The target was a DUF2283 domain-containing protein from candidate phyla bacteria: MKITYDKKVDAMYIKLNDKKPYHITKKVTDNVLVDYSKDGKVVGLEVLDASRNVVLPTKKEKISVESL

The starting nanobody, numbered sequentially along its chain, was: QVQLQESGGGLVQPGGSLRLSCIASGRTSSIYGLGWFRQVPGKERTFVSGIKWPDGLDYYVNSVKGRFTISRDRAKNTVYLQMNSLKPEDTAVYYCAARIDYEPYEYWGQGTQVTVSS

The predicted pose of the binder on its target:
Amino acid sequence: MKITYDKKVDAMYIKLNDKKPYHITKKVTDNVLVDYSKDGKVVGLEVLDASRNVVLPTKKEKISVESL
Amino acid sequence: QVQLQESGGGLVQPGGSLRLSCIASGRTSSIYGLGWFRQVPGKERTFVSGIKWPDGLDYYVNSVKGRFTISRDRAKNTVYLQMNSLKPEDTAVYYCAARIDYEPYEYWGQGTQVTVSS
């Protein structure tokens, strides 16, 4: 999983699957775009106006993964 | 690997309209999206509008929603920005920019001046 932030756009991209090619983008909200592969898997997320809609991670912050 | 050329800027009165064009050339098959940015002297470039190249999904910053429309002509590798109801605060140099393969905007045109004044 790779997270990038483009300061010029104020957009965050989360690459969730680098093994499947992009096929189509859907706008979920005005600020949230989802990229899908041809078989309907989510390959990435883009959050627009990111500084006002999410807490941007720093390079030193830990990301927790929990099974519930 | 992608070259961008803007055109269509000029001087217009408040309430007027302009249409900007941006022609993409080079390795255009990998373009993920195209967008428009603007820059006022002494400030950094700010995002205006973008369009996803494969499906034409458009998006806008709030200050231009309802006034600006981004569109594309895939056959001509061209993106347009239709600017209506122009205000003096829209005065800026407008830049076309391109994204390849989910990456940030990395390719830029030379810019076209838009001036809105009485």

No measurements lie behind these structures or binding outcomes; all are predictions.

The first variant carried Y105V in the binder's CDR3. The starting design had no reliable placement on the target, so the partners of Tyr105 were unknown. The predicted consequence for complex formation was a loss. The variant could not be placed either, leaving no contacts to explain the preference for tyrosine, and the starting sequence remained the working design.

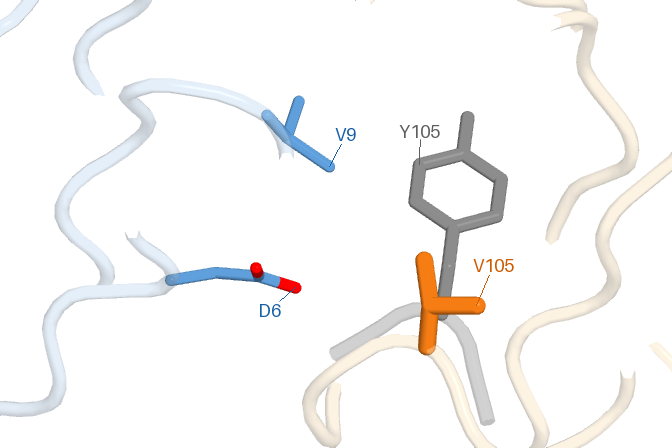
Y105V near target Asp6 and Val9, with the old side chain gray, the new one orange and target residues blue. Throughout, dashed lines are the polar contacts of just the one model drawn; the discussion ignores those that don't recur across predictions.

P104S exchanged the neighbouring proline, whose contacts were also unknown, for a more flexible serine. With this change, binding was expected to stay about the same. No dependable pose emerged, and the proline was kept.

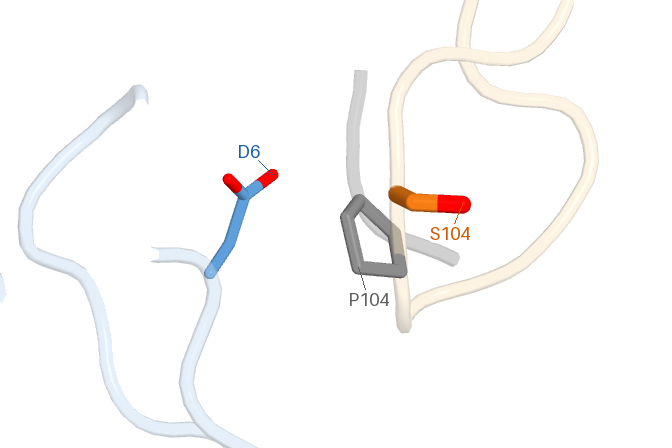
P104S beside target Asp6.

Y59M replaced a CDR2 tyrosine, again without assigned partners, with a flexible hydrophobic side chain. Relative to the working design, predicted binding was essentially unchanged. The complex remained undefined, and the change was not adopted.

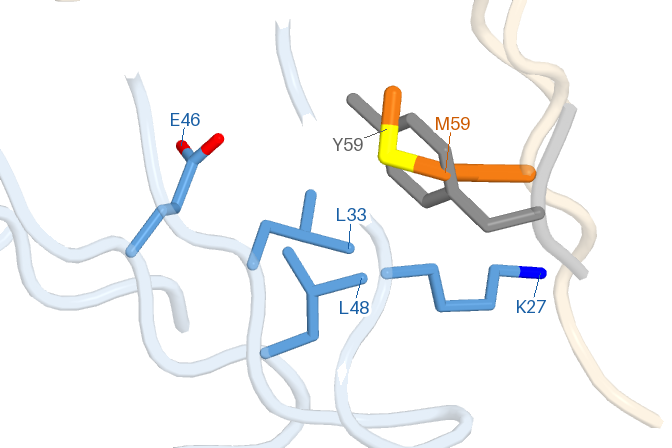
Y59M with target Lys27, Leu33, Glu46 and Leu48.

K52R/L57V made conservative substitutions at two CDR2 residues with no established contacts. The pair registered as a gain in predicted affinity and became the working design. A credible pose now appeared: binder Arg52 formed salt bridges with target Asp35 and Glu46, and both lay against and hydrogen-bonded to Thr25. Binder Val57 rested on target Thr25 and Lys27. Arginine's broad guanidinium group may span two carboxylates better than lysine's amine, although the gain could not be assigned to either change alone.

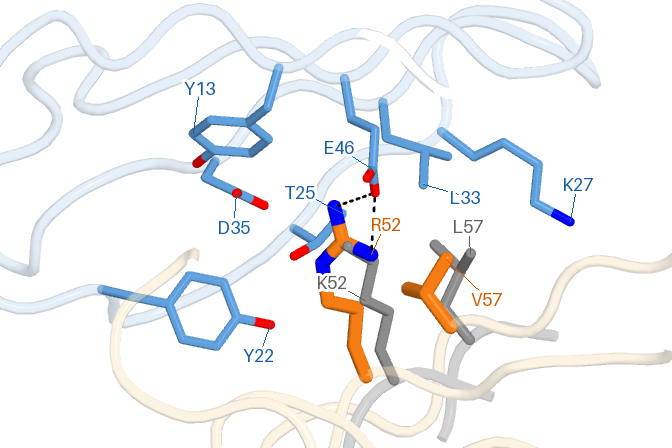
K52R/L57V with target Thr25, Lys27, Asp35 and Glu46.

Y32M/Y59I replaced two binder tyrosines. Tyr32, in CDR1, had packed against target Tyr22 and Asp35 and hydrogen-bonded to the latter, while Tyr59 had covered target Leu33 and Leu48. The computed effect on complex formation was a loss, and the pose became uncertain. Aliphatic side chains perhaps substituted poorly for one or both rings.

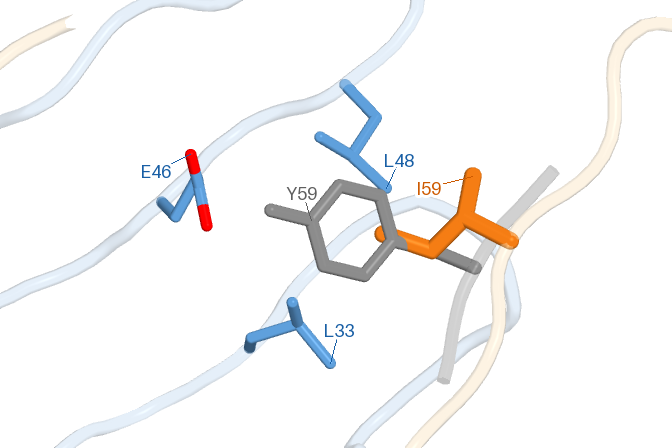
Y59I with target Leu33, Glu46 and Leu48.

Y32I/P54W again removed the binder tyrosine that met target Tyr22 and Asp35, and put a bulky indole in place of CDR2 Pro54, which also touched Tyr22. With both applied, association was predicted to weaken sharply. No trustworthy pose remained. Loss of the hydrogen bond to Asp35, crowding by tryptophan, or both could have been responsible.

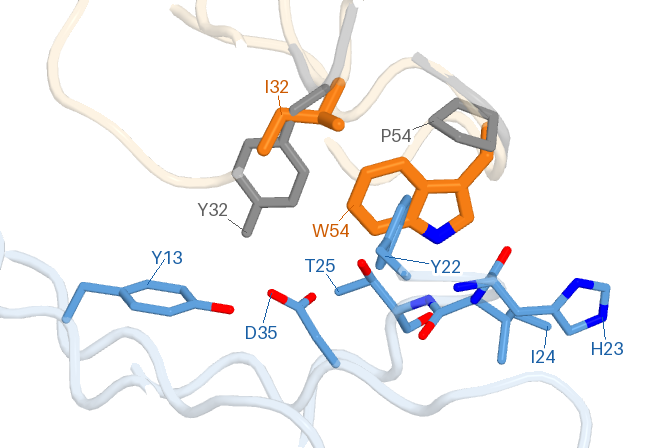
Y32I/P54W laid onto the earlier design's pose, near target Tyr22, His23 and Asp35.

R52L took away the binder arginine that engaged target Thr25, Asp35 and Glu46. Against the working design, modelled binding deteriorated greatly, and the nanobody could no longer be placed with confidence. Leucine offers neither charge nor side-chain hydrogen bonds, which suggested that this acidic site needed a cationic partner.

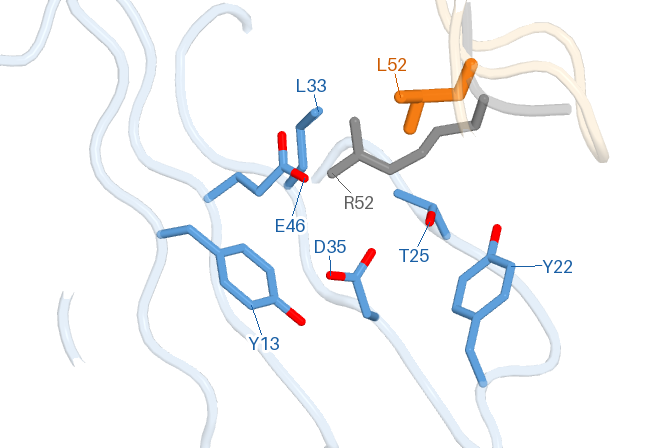
R52L with target Thr25, Asp35 and Glu46.

Y102F/Y105H altered two CDR3 rings. Binder Tyr102 had lain against target Tyr13, Lys15 and Tyr22 and hydrogen-bonded to the Tyr22 backbone; binder Tyr105 had contacted target Val9. The prediction was a large loss of affinity, with no settled pose. Phenylalanine lacks the hydroxyl, and histidine is a smaller, more polar partner for valine, but their contributions could not be separated.

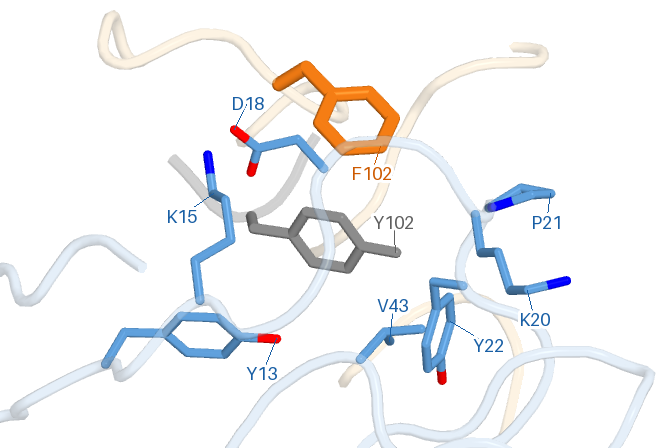
Y102F laid onto the earlier design's pose, near target Tyr13, Lys15 and Tyr22.

R52N/Y59H changed both the arginine bridging target Asp35 and Glu46 and the tyrosine over target Leu33 and Leu48. The expected consequence for the complex was a heavy loss. Its geometry was unresolved, but neutral asparagine could not have kept the salt bridges, and histidine probably suited the leucines less well.

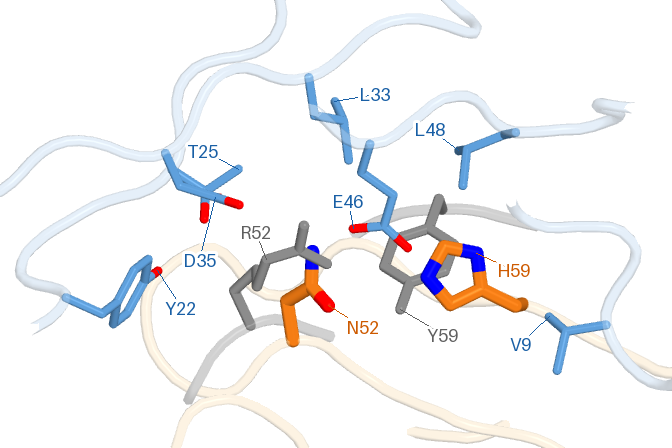
R52N/Y59H with target Leu33, Asp35, Glu46 and Leu48.

Y59H alone altered the ring on target Leu33 and Leu48 while leaving binder Arg52 intact. When it was applied, binding was predicted to weaken, and the pose again lost definition. Since methionine had been tolerated here, albeit in the starting design, reduced hydrophobic character was a plausible cause.

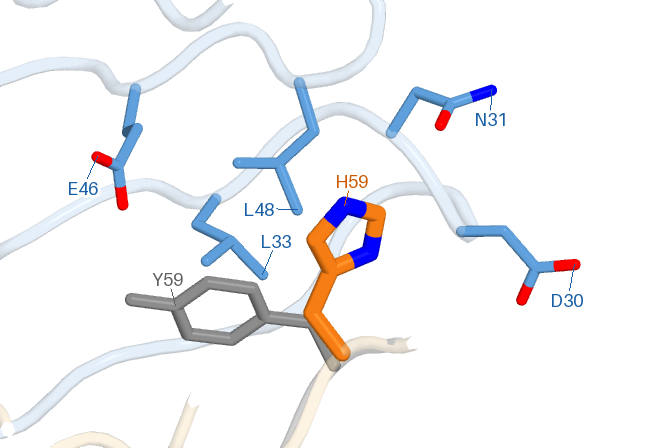
Y59H with target Leu33, Glu46 and Leu48.

D58Q neutralized a CDR2 aspartate that held target Lys27 through a salt bridge and a backbone hydrogen bond. Compared with the working design, computed binding fell steeply, and no reliable placement survived. Glutamine retains the same backbone groups, so the missing negative charge was the likelier explanation.

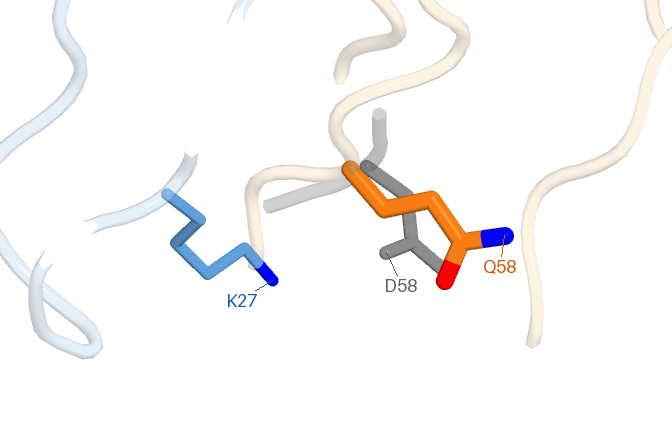
D58Q laid onto the earlier design's pose, beside target Lys27.

P54K put a long, cationic side chain where binder Pro54 had leaned on target Tyr22. It brought a large gain in predicted affinity and joined K52R/L57V in the working design. Lys54 packed against target His23 and hydrogen-bonded to both its backbone and its side chain. Elsewhere, binder Tyr102 gave up its packing and hydrogen bond with target Tyr22. The new contacts, perhaps helped by release of proline's constraint on the loop, apparently outweighed that cost.

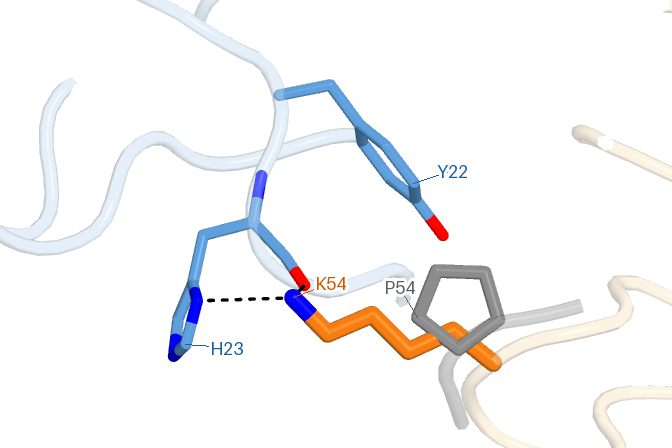
P54K with target Tyr22 and His23.

Y32F/Y105D deleted the hydroxyl of binder Tyr32, which sat against target Tyr22 and hydrogen-bonded to Asp35, and replaced the ring on target Val9 with a carboxylate. The modelled result for complex formation was a severe loss, without a dependable pose. Either the missing hydrogen bond or a charge beside a nonpolar side chain might have accounted for it.

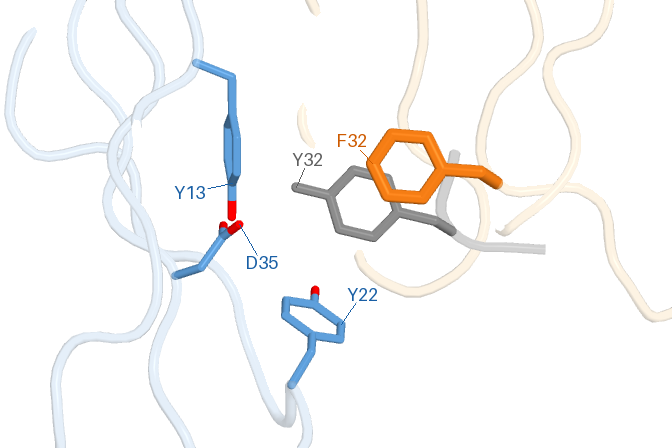
Y32F with target Tyr13, Tyr22 and Asp35.

R52L was then made in the design containing Lys54, where Arg52 still engaged target Thr25, Asp35 and Glu46. With leucine in place, binding was expected to become much weaker. This time the complex could be interpreted: Leu52 still touched Thr25, but the hydrogen bond and salt bridges were gone. Binder Lys54 lost its bond to the target His23 side chain while gaining contact with Tyr22, and binder Val57 reached target Leu33. The added packing seemed unable to replace the polar network, and arginine was retained.

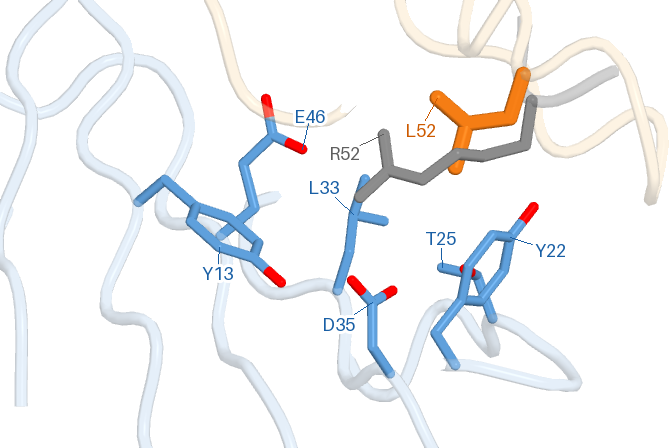
R52L among target Tyr22, Thr25, Leu33, Asp35 and Glu46.

E103L replaced a CDR3 glutamate that formed a salt bridge with target Lys2. Relative to the working design, predicted binding improved, and the change was carried forward. Leu103 only grazed target Thr4, while binder Val57 gained packing against target Leu33 and framework Phe37 lost contact with target Lys8. These contacts did not clearly explain the gain; possibly the salt bridge had not repaid the cost of desolvating its charges.

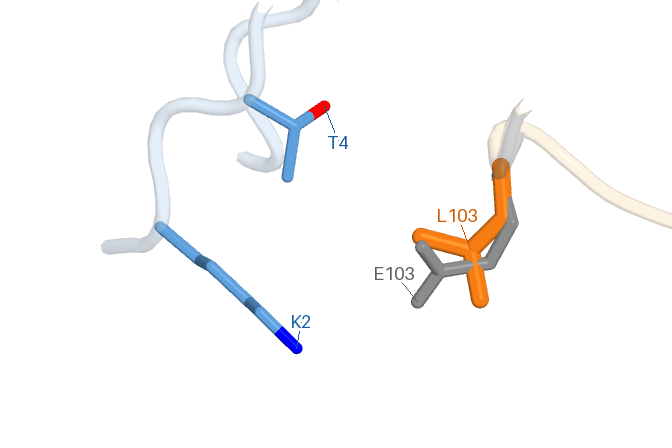
E103L with target Lys2 and Thr4.

Y59A cut the binder side chain covering target Leu33 and Leu48 down to a methyl group. The calculation pointed to a loss of affinity. Ala59 made only glancing contact with Leu48, although binder Phe37 regained target Lys8. Alanine was probably too short to cover the leucine pair.

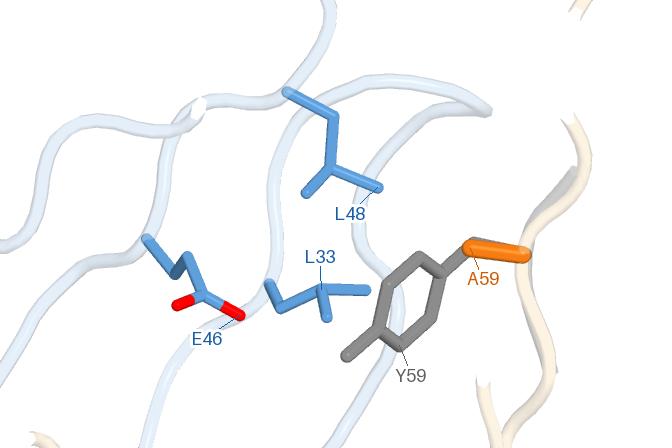
Y59A with target Leu33, Glu46 and Leu48.

Y59N/Y105R put an amide in place of the ring on target Leu33 and Leu48, and a cation in place of the ring on target Val9. The predicted consequence for complex formation was a large loss. The nanobody adopted a different pose, in which Asn59 had no consistent partner. Binder Arg105 lay against target Tyr22, hydrogen-bonded to Thr25 and formed salt bridges with Asp35 and Glu46, the site previously held by binder Arg52. A second arginine may have competed for that site as the hydrophobic anchor was removed, though neither change was tested alone.

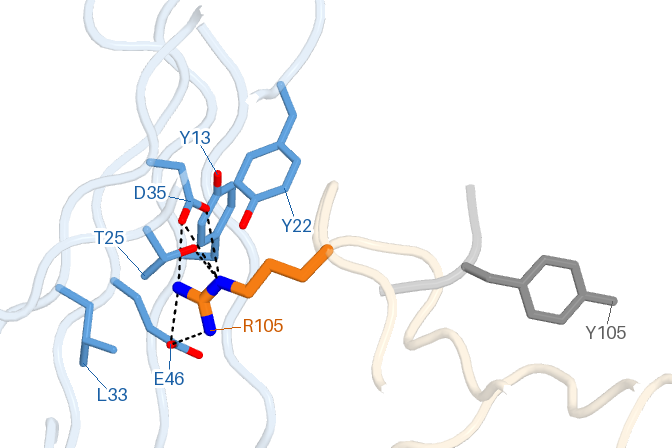
Y105R with the earlier binder laid onto the variant's pose, near target Tyr22, Thr25, Asp35 and Glu46.

The best design overall carried K52R/P54K/L57V/E103L and was predicted to bind far better than the start, through a confidently modelled interface. Its sequence was: QVQLQESGGGLVQPGGSLRLSCIASGRTSSIYGLGWFRQVPGKERTFVSGIRWKDGVDYYVNSVKGRFTISRDRAKNTVYLQMNSLKPEDTAVYYCAARIDYLPYEYWGQGTQVTVSS

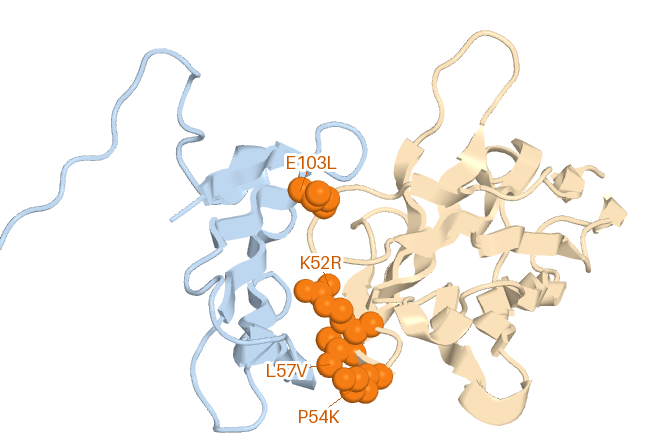
The whole final complex, with the target pale blue, the binder pale orange and side chains that differ from the start as orange spheres.

The predictions favored a binder that engaged this target chiefly through CDR2. They called for arginine at position 52 against target Asp35, Glu46 and Thr25, lysine at 54 against target His23, and an acidic side chain at 58 against target Lys27. Position 59 was best served by a large, mostly hydrophobic side chain over target Leu33 and Leu48. Binder Val57 added packing against target Thr25, Lys27 and Leu33, and binder Asp55 met target Ile24 and the Thr25 backbone, though neither contribution was isolated.

Around that core, the models favored keeping binder Tyr32 on target Tyr22 and Asp35, Tyr102 on target Tyr13 and Lys15, and Tyr105 on target Val9, which framework Phe37 and Phe47 also contacted. The evidence for Tyr32 and Tyr102 came only from paired changes. Binder Arg99 supplied another salt bridge to target Glu46, Pro104 rested on target Asp6, and leucine was preferred to glutamate at 103 despite making little contact. The predictions weighed against neutralizing binder positions 52 or 58, making 59 small or more polar, and replacing the flanking tyrosines. They also suggested caution with an arginine at 105, which might draw the nanobody onto the target's acidic site in a less favorable pose.